The target is the mitochondrial 10 kDa heat shock protein.

Target sequence: IKFLPLFDRVLVERFTAETVTKGGIMLPEKSQGKVLQATVVAVGPGSVTQKGEIHPVSVKVGEKVLLPEYGGTKVILDDKDYFLFRDADILGKYVE

Starting antibody Fv, numbered sequentially along each chain: VH: QVQLQQSDAELVKPGASVKISCKASGYTLPFFLMHWVKQKPEQGLEWIGYIAVYNGDTKYNEKFKGKATLTADKSSSTAYMQLNSLTSEDSAVYFCKMFPQRYWGQGTTLTVSS VL: DIVMTQSQKFMSTSLGNRVSVTCKASQNVLAPLAWFQQKPGQSPKTLIYSASKRFSGVPDRFTGSGSGTDFTLTINNVQSEDLAEYFCQQEMFTPETFGGGTKLEIK

The two are predicted to dock like this:
């Protein structure tokens, strides 16, 4: 089964959450917030304008992005967790 | 199961060009990057670049610009790497690696003999 | 370019032991860090991605830890099939870069 993001949707893989503070203190799982950094793993073709033109998504596969604190839809593919966001909801991308 | 099948080993003369292929099958996400990696026993592994097979976008390690050219055929899910102006320094095993699936191809040995 | 350093080039151990392979980045690479295994004459096989996430089909005796600049691959209960070379790879910045490898010998 293949997964294709539709329209302006972007599929991402979140970075791994830290489980230990820099001081060595173990964080409980419930106190660990969502990791907001992610890598883009798939993109939709973009949104369609009123004239039928495609407005491409703002990010590309492989780019590192900052996600909003809320939102996104979890997608499980091959036992891996991914998250689907609208392009407009992605807060920014890290540039080199 | 994802599988990456690379083309057979090559023995070529200096100054020639070679084109190595890597065909992907069994994947869940049709949007993927194909990375290329050079491995020499004493120089380790070097990242050459990637191509986004779905749209042809590329990114290269500056060290390999001019040496390597990455192309893809979306319909066959095959990525290609052409290596130009071959010298003995290009003799290595070359791997493809799929992102985000993270499977590796079996490797293609290139021998450039004088 | 980010230099990835695996300070131990060779390690030797006995069946059932725990070993730790270290990898240090020359600058902060956050979490996109992979570990892969390469047996002699074979292609690499991904073990760990995103520093600590186990790849599909990898035994749970392989664990990854660390973030930023210091990363560790731990192999618990070493088995005879773990005879291989182990590499780290940072995936945060281009060009992506690799550690020099750590060869694990099992007596």
């Amino acid at each position: 089964i293949k997964f294709l993001p539709l329209f302006d949707r972007v599929l991402v893989e979140r970075f791994t959450a830290e489980t230990v503070t820099k001081g060595g203190i173990m964080l409980p799982e419930k106190s660990q917030g969502k990791v907001l950094q992610a890598t883009v793993v798939a993109v939709g073709p973009g949104s369609v304008t009123q004239k039928g033109e495609i407005h491409p998504v703002s990010v590309k596969v492989g780019e590192k992005v900052l996600l909003p604190e809320y939102g996104g839809t979890k997608v499980i593919l091959d036992d891996k967790d991914y998250f689907l966001f609208r392009d407009a909801d992605i807060l920014g991308k890290y540039v080199e | 199961q994802v599988q990456l099948q690379q083309s057979d080993a090559e023995l070529v003369k200096p100054g020639a060009s070679v084109k190595i292929s890597c065909k992907a099958s069994g994947y869940t996400l049709p949007f993927f990057l194909m990375h290329w990696v050079k491995q020499k026993p004493e120089q380790g592994l070097e990242w050459i670049g990637y191509i986004a097979v779905y749209n042809g976008d590329t990114k290269y390690n500056e060290k390999f610009k001019g040496k390597a050219t990455l192309t893809a055929d979306k319909s066959s899910s095959t990525a290609y790497m052409q290596l130009n102006s071959l010298t003995s320094e290009d003799s290595a095993v070359y791997f493809c690696k799929m992102f985000p699936q993270r499977y590796w191809g079996q490797g293609t040995t290139l021998t450039v003999s004088s | 370019d980010i230099v990835m350093t695996q300070s131990q080039k060779f390690m030797s151990t006995s069946l059932g032991n725990r070993v730790s392979v270290t990898c240090k980045a020359s600058q902060n690479v956050l979490a996109p860090l992979a570990w892969f295994q390469q047996k002699p004459g074979q292609s690499p096989k991904t073990l760990i991605y995103s520093a600590s996430k186990r790849f599909s089909g990898v035994p749970d005796r392989f664990t990854g830890s660390g973030s930023g600049t210091d990363f560790t691959l731990t192999i618990n209960n070493v088995q005879s099939e773990d005879l291989a070379e182990y590499f780290c790879q940072q995936e945060m910045f281009t060009p992506e870069t690799f550690g020099g490898g750590t060869k694990l010998e099992i007596k």

All structures and binding outcomes here are computer predictions, not measurements.

## Trial 1: light-chain P32

Problem: Light-chain P32, in CDR-L1, packs against target F15. Is P32→V predicted to make this binder stickier?

Solution: No, far less sticky. The model cannot settle on a reliable pose, so there are no new contacts to inspect. Valine branches right beside the backbone and may fit poorly where proline's ring sits. The starting design remains the incumbent.

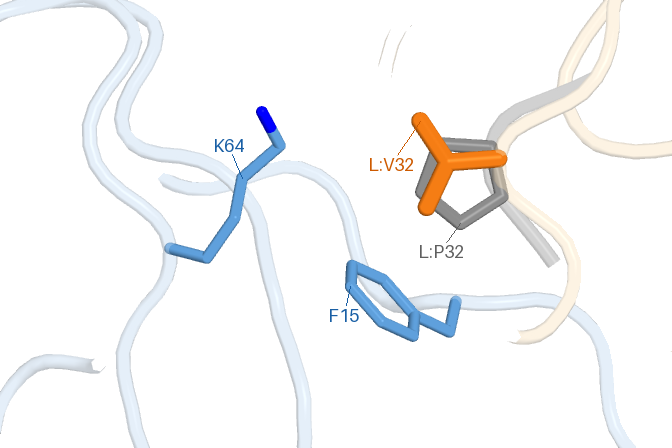
Light-chain P32→V laid onto the earlier pose, with the old side chain gray, the new one orange, and target F15 and K64 blue. Only one of the repeated predictions is pictured each time, with dashes for its possible hydrogen bonds; the text counts only contacts that most of the models share.

## Trial 2: light-chain F93

Problem: Light-chain F93, in CDR-L3, only grazes target E96. Would F93→M be a predicted gain or loss for binding?

Solution: Neither one. Methionine rests more fully against E96, while light-chain K53 loses its hydrogen bond to the backbone of target R14. A greasy side chain probably has little to earn beside a glutamate. The incumbent stands.

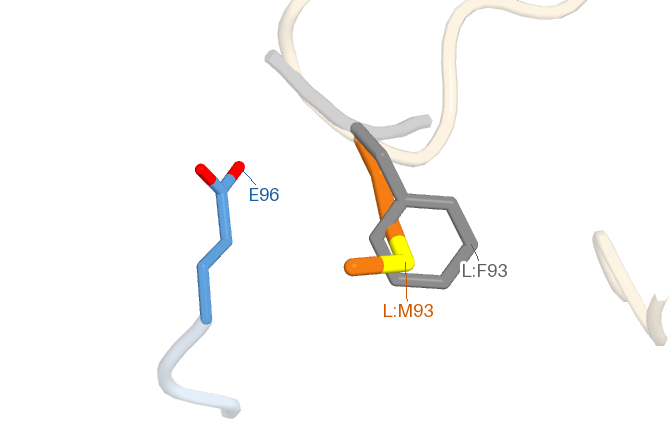
Light-chain F93→M beside target E96.

## Trial 3: heavy-chain R102

Problem: Heavy-chain R102, in CDR-H3, forms a salt bridge with target E13 but also lies near the like charge of target K80. Does R102→Y compromise predicted recognition of the target?

Solution: Yes, severely, and no trustworthy pose emerges. Neutral tyrosine can neither repel K80 nor form a salt bridge with E13, so the attraction seems to matter much more than the repulsion. R102 stays.

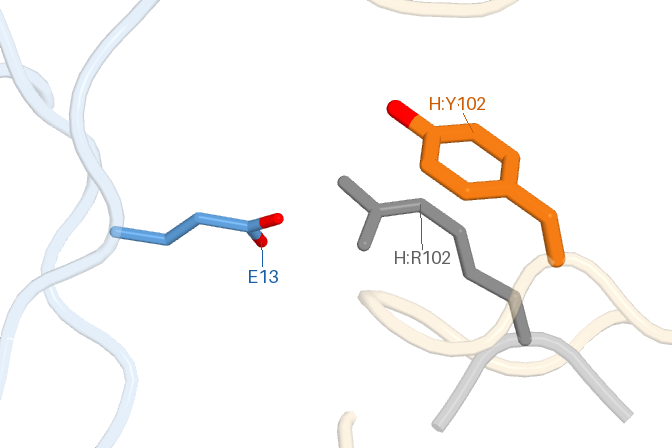
Heavy-chain R102→Y with target E13.

## Trial 4: light-chain E91

Problem: Light-chain E91, in CDR-L3, makes a backbone hydrogen bond to target K64. Does E91→Q make the binder stickier in the model?

Solution: Yes, stickier, and this variant becomes the incumbent. The backbone bond persists, and light-chain L30 gains packing on target Y94. Yet heavy-chain K59 loses its salt bridge to target E96, light-chain Y49 leaves target K80, and light-chain M92 loses its backbone bond to K64.

These contacts do not explain the improvement. Glutamine keeps glutamate's shape without its charge, so perhaps it relieves the cost of holding an unpaired charge at the interface.

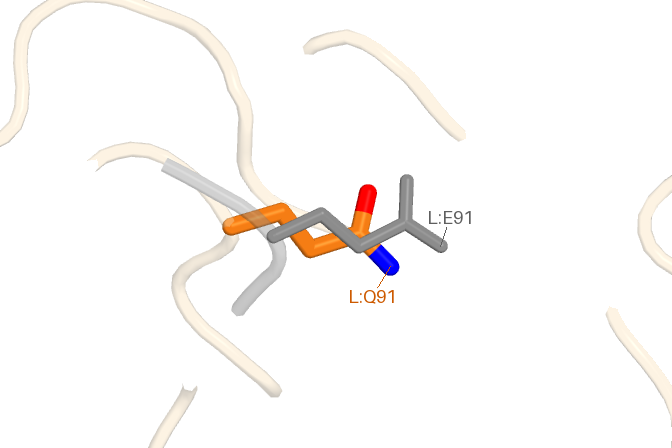
Light-chain E91→Q, with no target residue near enough to draw.

## Trial 5: light-chain A31

Problem: Light-chain A31, in CDR-L1, packs against target F15. Would A31→G be a gain or a loss for computed binding?

Solution: Neither. Glycine makes no lasting contact with the target, heavy-chain P30 leaves target K2, and light-chain L30 leaves target Y94. Alanine's methyl group apparently contributes little. The incumbent keeps A31.

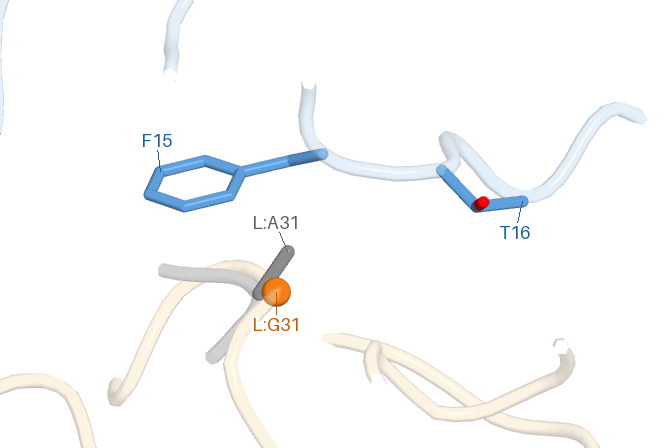
Light-chain A31→G near target F15 and T16.

## Trial 6: light-chain F55

Problem: Light-chain F55, in CDR-L2, just brushes target K80. Is F55→H expected to compromise recognition?

Solution: No, predicted recognition improves, and H55 joins Q91 in the incumbent. Histidine also only brushes K80. Light-chain Y49 gains packing on target E13, while heavy-chain T28 and F31 lose packing on target D78 and P5, respectively. A smaller, more polar ring may suit this charged edge or help Y49 settle, though the contacts leave the cause open.

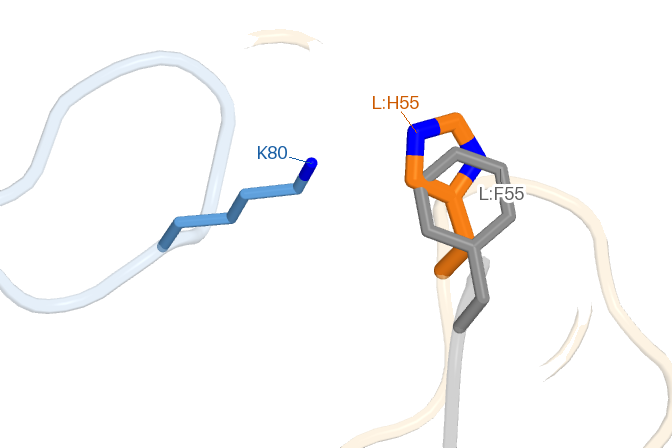
Light-chain F55→H beside target K80.

## Trial 7: heavy-chain Y27

Problem: Heavy-chain Y27, in CDR-H1, lies against target K2. Should we expect Y27→S to make the binder stickier?

Solution: No, it is predicted to be less sticky. Serine makes only glancing contact with target D78. Next door, heavy-chain T28 loses both its backbone-to-backbone hydrogen bond with target F3 and its hydrogen bond to D78, and heavy-chain L29 leaves target Y82. The large ring probably braces this loop as well as covering the lysine's hydrocarbon stem. Y27 stays.

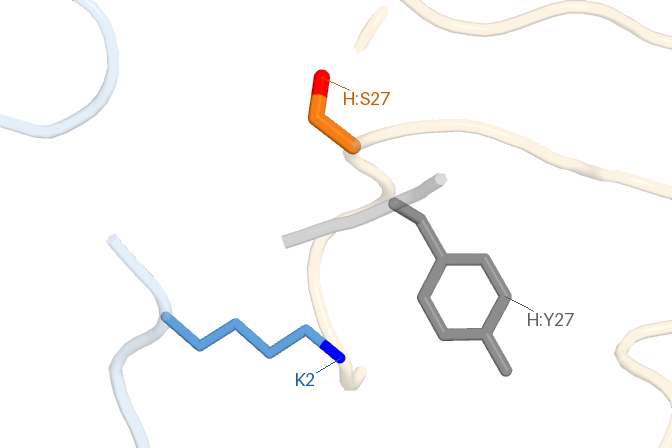
Heavy-chain Y27→S with target K2.

## Trial 8: light-chain P32

Problem: In the incumbent, light-chain P32 packs against target F15 and K64. Would P32→M be a modelled gain or loss for binding?

Solution: A loss. Methionine touches the same residues, but light-chain Y49 comes away from target E13. A long, flexible side chain may hold this spot less precisely than a compact ring. The incumbent is unchanged.

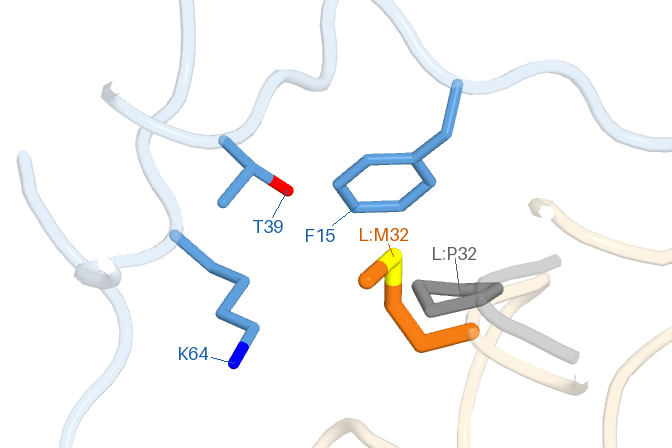
Light-chain P32→M among target F15, T39 and K64.

## Trial 9: light-chain T94

Problem: Light-chain T94, in CDR-L3, hydrogen-bonds to target E96 through both backbone and side chain. Does T94→N compromise recognition in the model?

Solution: Yes, badly. Asparagine retains only the backbone bond. Heavy-chain L29 leaves target Y82, and light-chain K53 loses its bond to target R14. New packing of light-chain L30 on target F15 and new hydrogen bonds from light-chain S50 to target T16 do not compensate. Threonine's hydroxyl seems placed for E96 in a way the longer amide cannot copy. T94 stays.

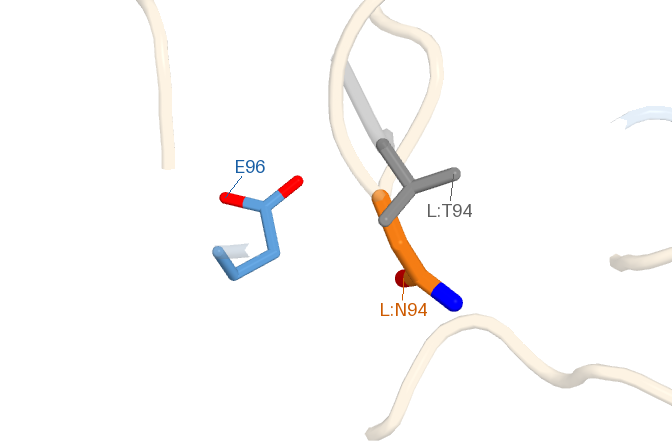
Light-chain T94→N beside target E96.

## Trial 10: heavy-chain P100

Problem: Heavy-chain P100, in CDR-H3, packs against target V41. Does P100→D make for a stickier binder in the prediction?

Solution: No, a less sticky one, which adopts a different pose. Aspartate packs against target E13 and F15 and makes a backbone hydrogen bond to E13, but this brings two negative charges together. That repulsion, along with the loss of proline's rigidity and its V41 contact, probably outweighs the new bond. The incumbent holds.

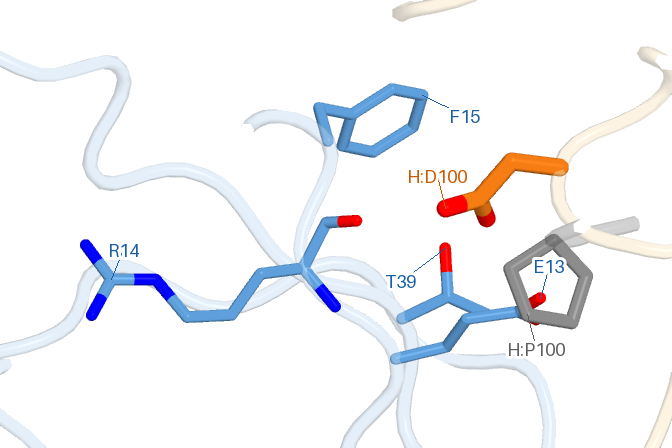
Heavy-chain P100→D, with the old binder laid onto the new pose, near target E13, R14, F15 and T39.

## Trial 11: light-chain P32

Problem: Light-chain P32 rests on target F15 and K64. Would P32→L be a gain or a loss for predicted binding?

Solution: Neither one. Leucine keeps both contacts, though light-chain A31 slips off F15. Since valine and methionine both fare worse than proline, hydrophobicity alone is not enough. Shape may decide it: leucine branches farther from the backbone than valine and is less flexible than methionine. The incumbent retains proline.

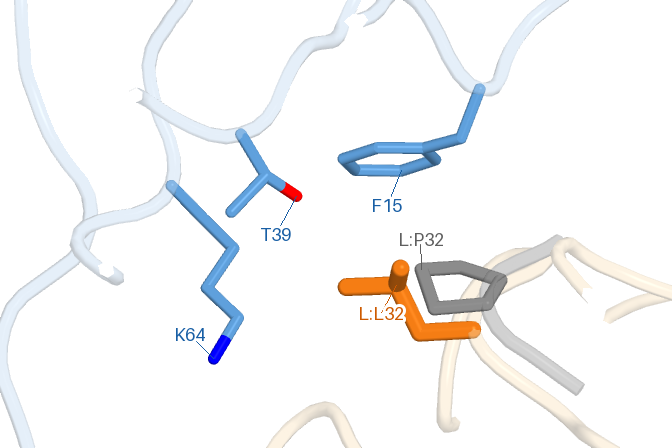
Light-chain P32→L among target F15, T39 and K64.

## Trial 12: light-chain K53

Problem: Light-chain K53, in CDR-L2, donates a hydrogen bond to the backbone of target R14. Is K53→N predicted to compromise recognition?

Solution: Yes, recognition suffers. Asparagine packs against target T16 instead, light-chain S50 gains hydrogen bonds to T16, and light-chain L30 meets target F15. The shorter side chain probably cannot reach R14. However, that bond also disappears in trial 2 at no evident cost, so lysine's charge or length may matter in its own right. K53 stays.

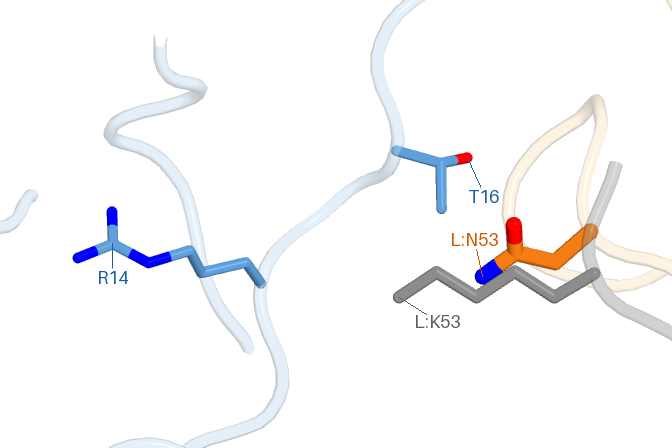
Light-chain K53→N near target R14 and T16.

## Trial 13: light-chain Y49

Problem: Light-chain Y49, a framework residue, packs against target E13. Does Y49→L make the modelled binder stickier?

Solution: No, much less sticky. Leucine finds no stable contact with the target, and light-chain K53 loses its bond to target R14, although light-chain S50 gains packing and hydrogen bonds at target T16. Tyrosine's reach and polar-tipped ring probably suit E13, the partner of heavy-chain R102, better than a shorter hydrocarbon does. The incumbent stands.

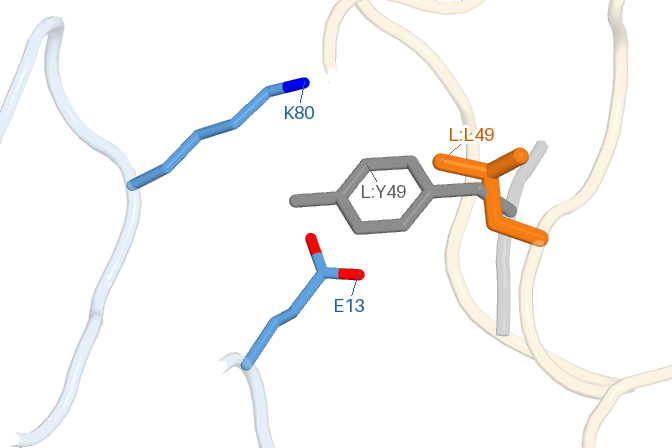
Light-chain Y49→L with target E13 and K80.

## Trial 14: light-chain M92

Problem: Light-chain M92, in CDR-L3, packs against target K64 and Y94. Would we expect M92→F to be a gain or a loss for binding?

Solution: A predicted loss, so M92 stays. Phenylalanine keeps both contacts and adds target F15. Once again light-chain L30 meets F15, light-chain S50 bonds to target T16, and light-chain K53 lets go of target R14. The stiff ring may nudge the light chain out of position where methionine can adapt. More contacts need not mean a better fit.

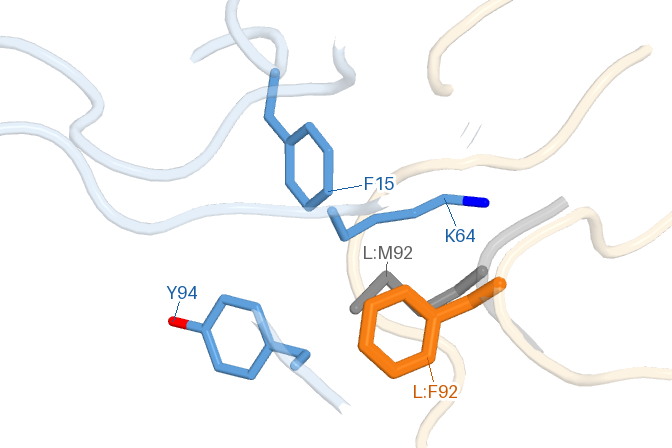
Light-chain M92→F among target F15, K64 and Y94.

## Trial 15: heavy-chain P100

Problem: Heavy-chain P100 sits against target V41. Does P100→I compromise computed recognition?

Solution: Yes, it does. Isoleucine keeps V41 and adds target E13, while heavy-chain T28 and light-chain F93 gain packing on target D78 and V95, respectively. But heavy-chain F99 leaves V41, light-chain K53 loses its bond to target R14, and light-chain T94 loses its backbone bond to target E96. With charged and hydrophobic replacements both falling short, proline's hold on the loop's shape is probably what counts. P100 stays.

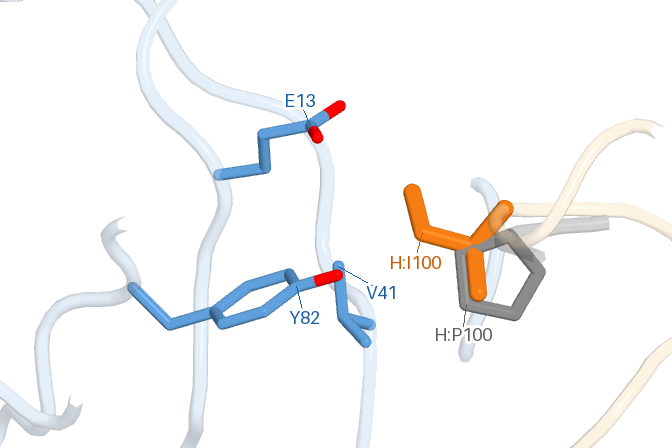
Heavy-chain P100→I near target E13, V41 and Y82.

## Trial 16: heavy-chain F31

Problem: Heavy-chain F31, in CDR-H1, packs against target L4, A42 and V43. Is F31→Q predicted to make the binder stickier?

Solution: Yes, stickier, and the variant becomes the incumbent. Glutamine still packs against L4 and A42 and now hydrogen-bonds to the backbone of V43, while heavy-chain Y54 loses contact with target V61. The patch looks hydrophobic, but its backbone offers a polar partner. Glutamine likely serves both needs, packing with its stem and bonding with its amide.

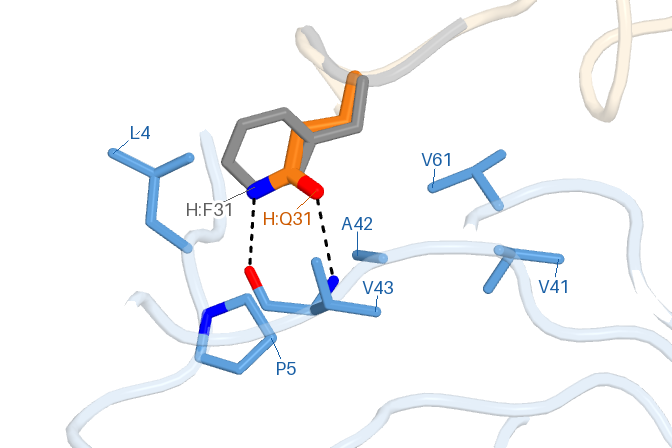
Heavy-chain F31→Q among target L4, P5, V41, A42, V43 and V61.

## What the target wants

The best design carries light-chain E91→Q and F55→H and heavy-chain F31→Q. It has a confidently modelled interface and is predicted to bind far better than the starting design.

Final sequence: VH: QVQLQQSDAELVKPGASVKISCKASGYTLPQFLMHWVKQKPEQGLEWIGYIAVYNGDTKYNEKFKGKATLTADKSSSTAYMQLNSLTSEDSAVYFCKMFPQRYWGQGTTLTVSS VL: DIVMTQSQKFMSTSLGNRVSVTCKASQNVLAPLAWFQQKPGQSPKTLIYSASKRHSGVPDRFTGSGSGTDFTLTINNVQSEDLAEYFCQQQMFTPETFGGGTKLEIK

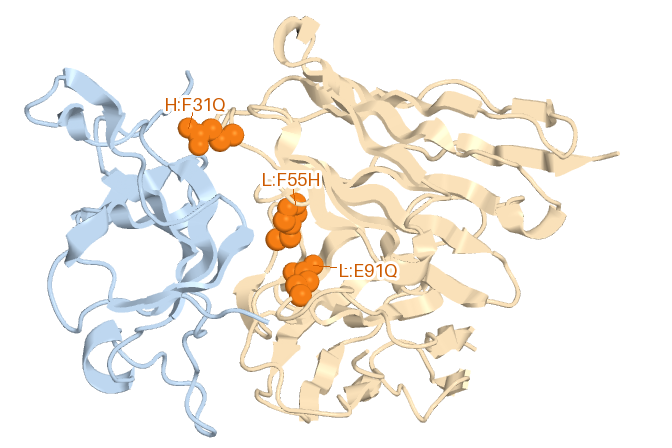
The final complex, with the target pale blue, the binder pale orange and the mutated side chains as orange spheres.

The predictions favor a positive charge at heavy-chain 102 to pair with target E13, tyrosine at light-chain 49 to pack on that same glutamate, and threonine at light-chain 94 to bond with target E96. Lysine at light-chain 53 is preferred to asparagine for reaching the backbone of target R14.

For packing, they favor a large ring at heavy-chain 27 against target K2, proline at heavy-chain 100 against target V41, proline or leucine at light-chain 32 against target F15, and flexible methionine at light-chain 92 against target K64 and Y94. Light-chain 31 and 93 tolerate the mutations tried.

The predicted gains come from neutral polar side chains: glutamine at heavy-chain 31 to bond with the backbone of target V43, glutamine in place of the acid at light-chain 91, and histidine at light-chain 55 near target K80. The predictions argue against an acid facing target E13, valine or methionine at light-chain 32, and trading well-placed hydrogen bonds or loop shape for extra contacts.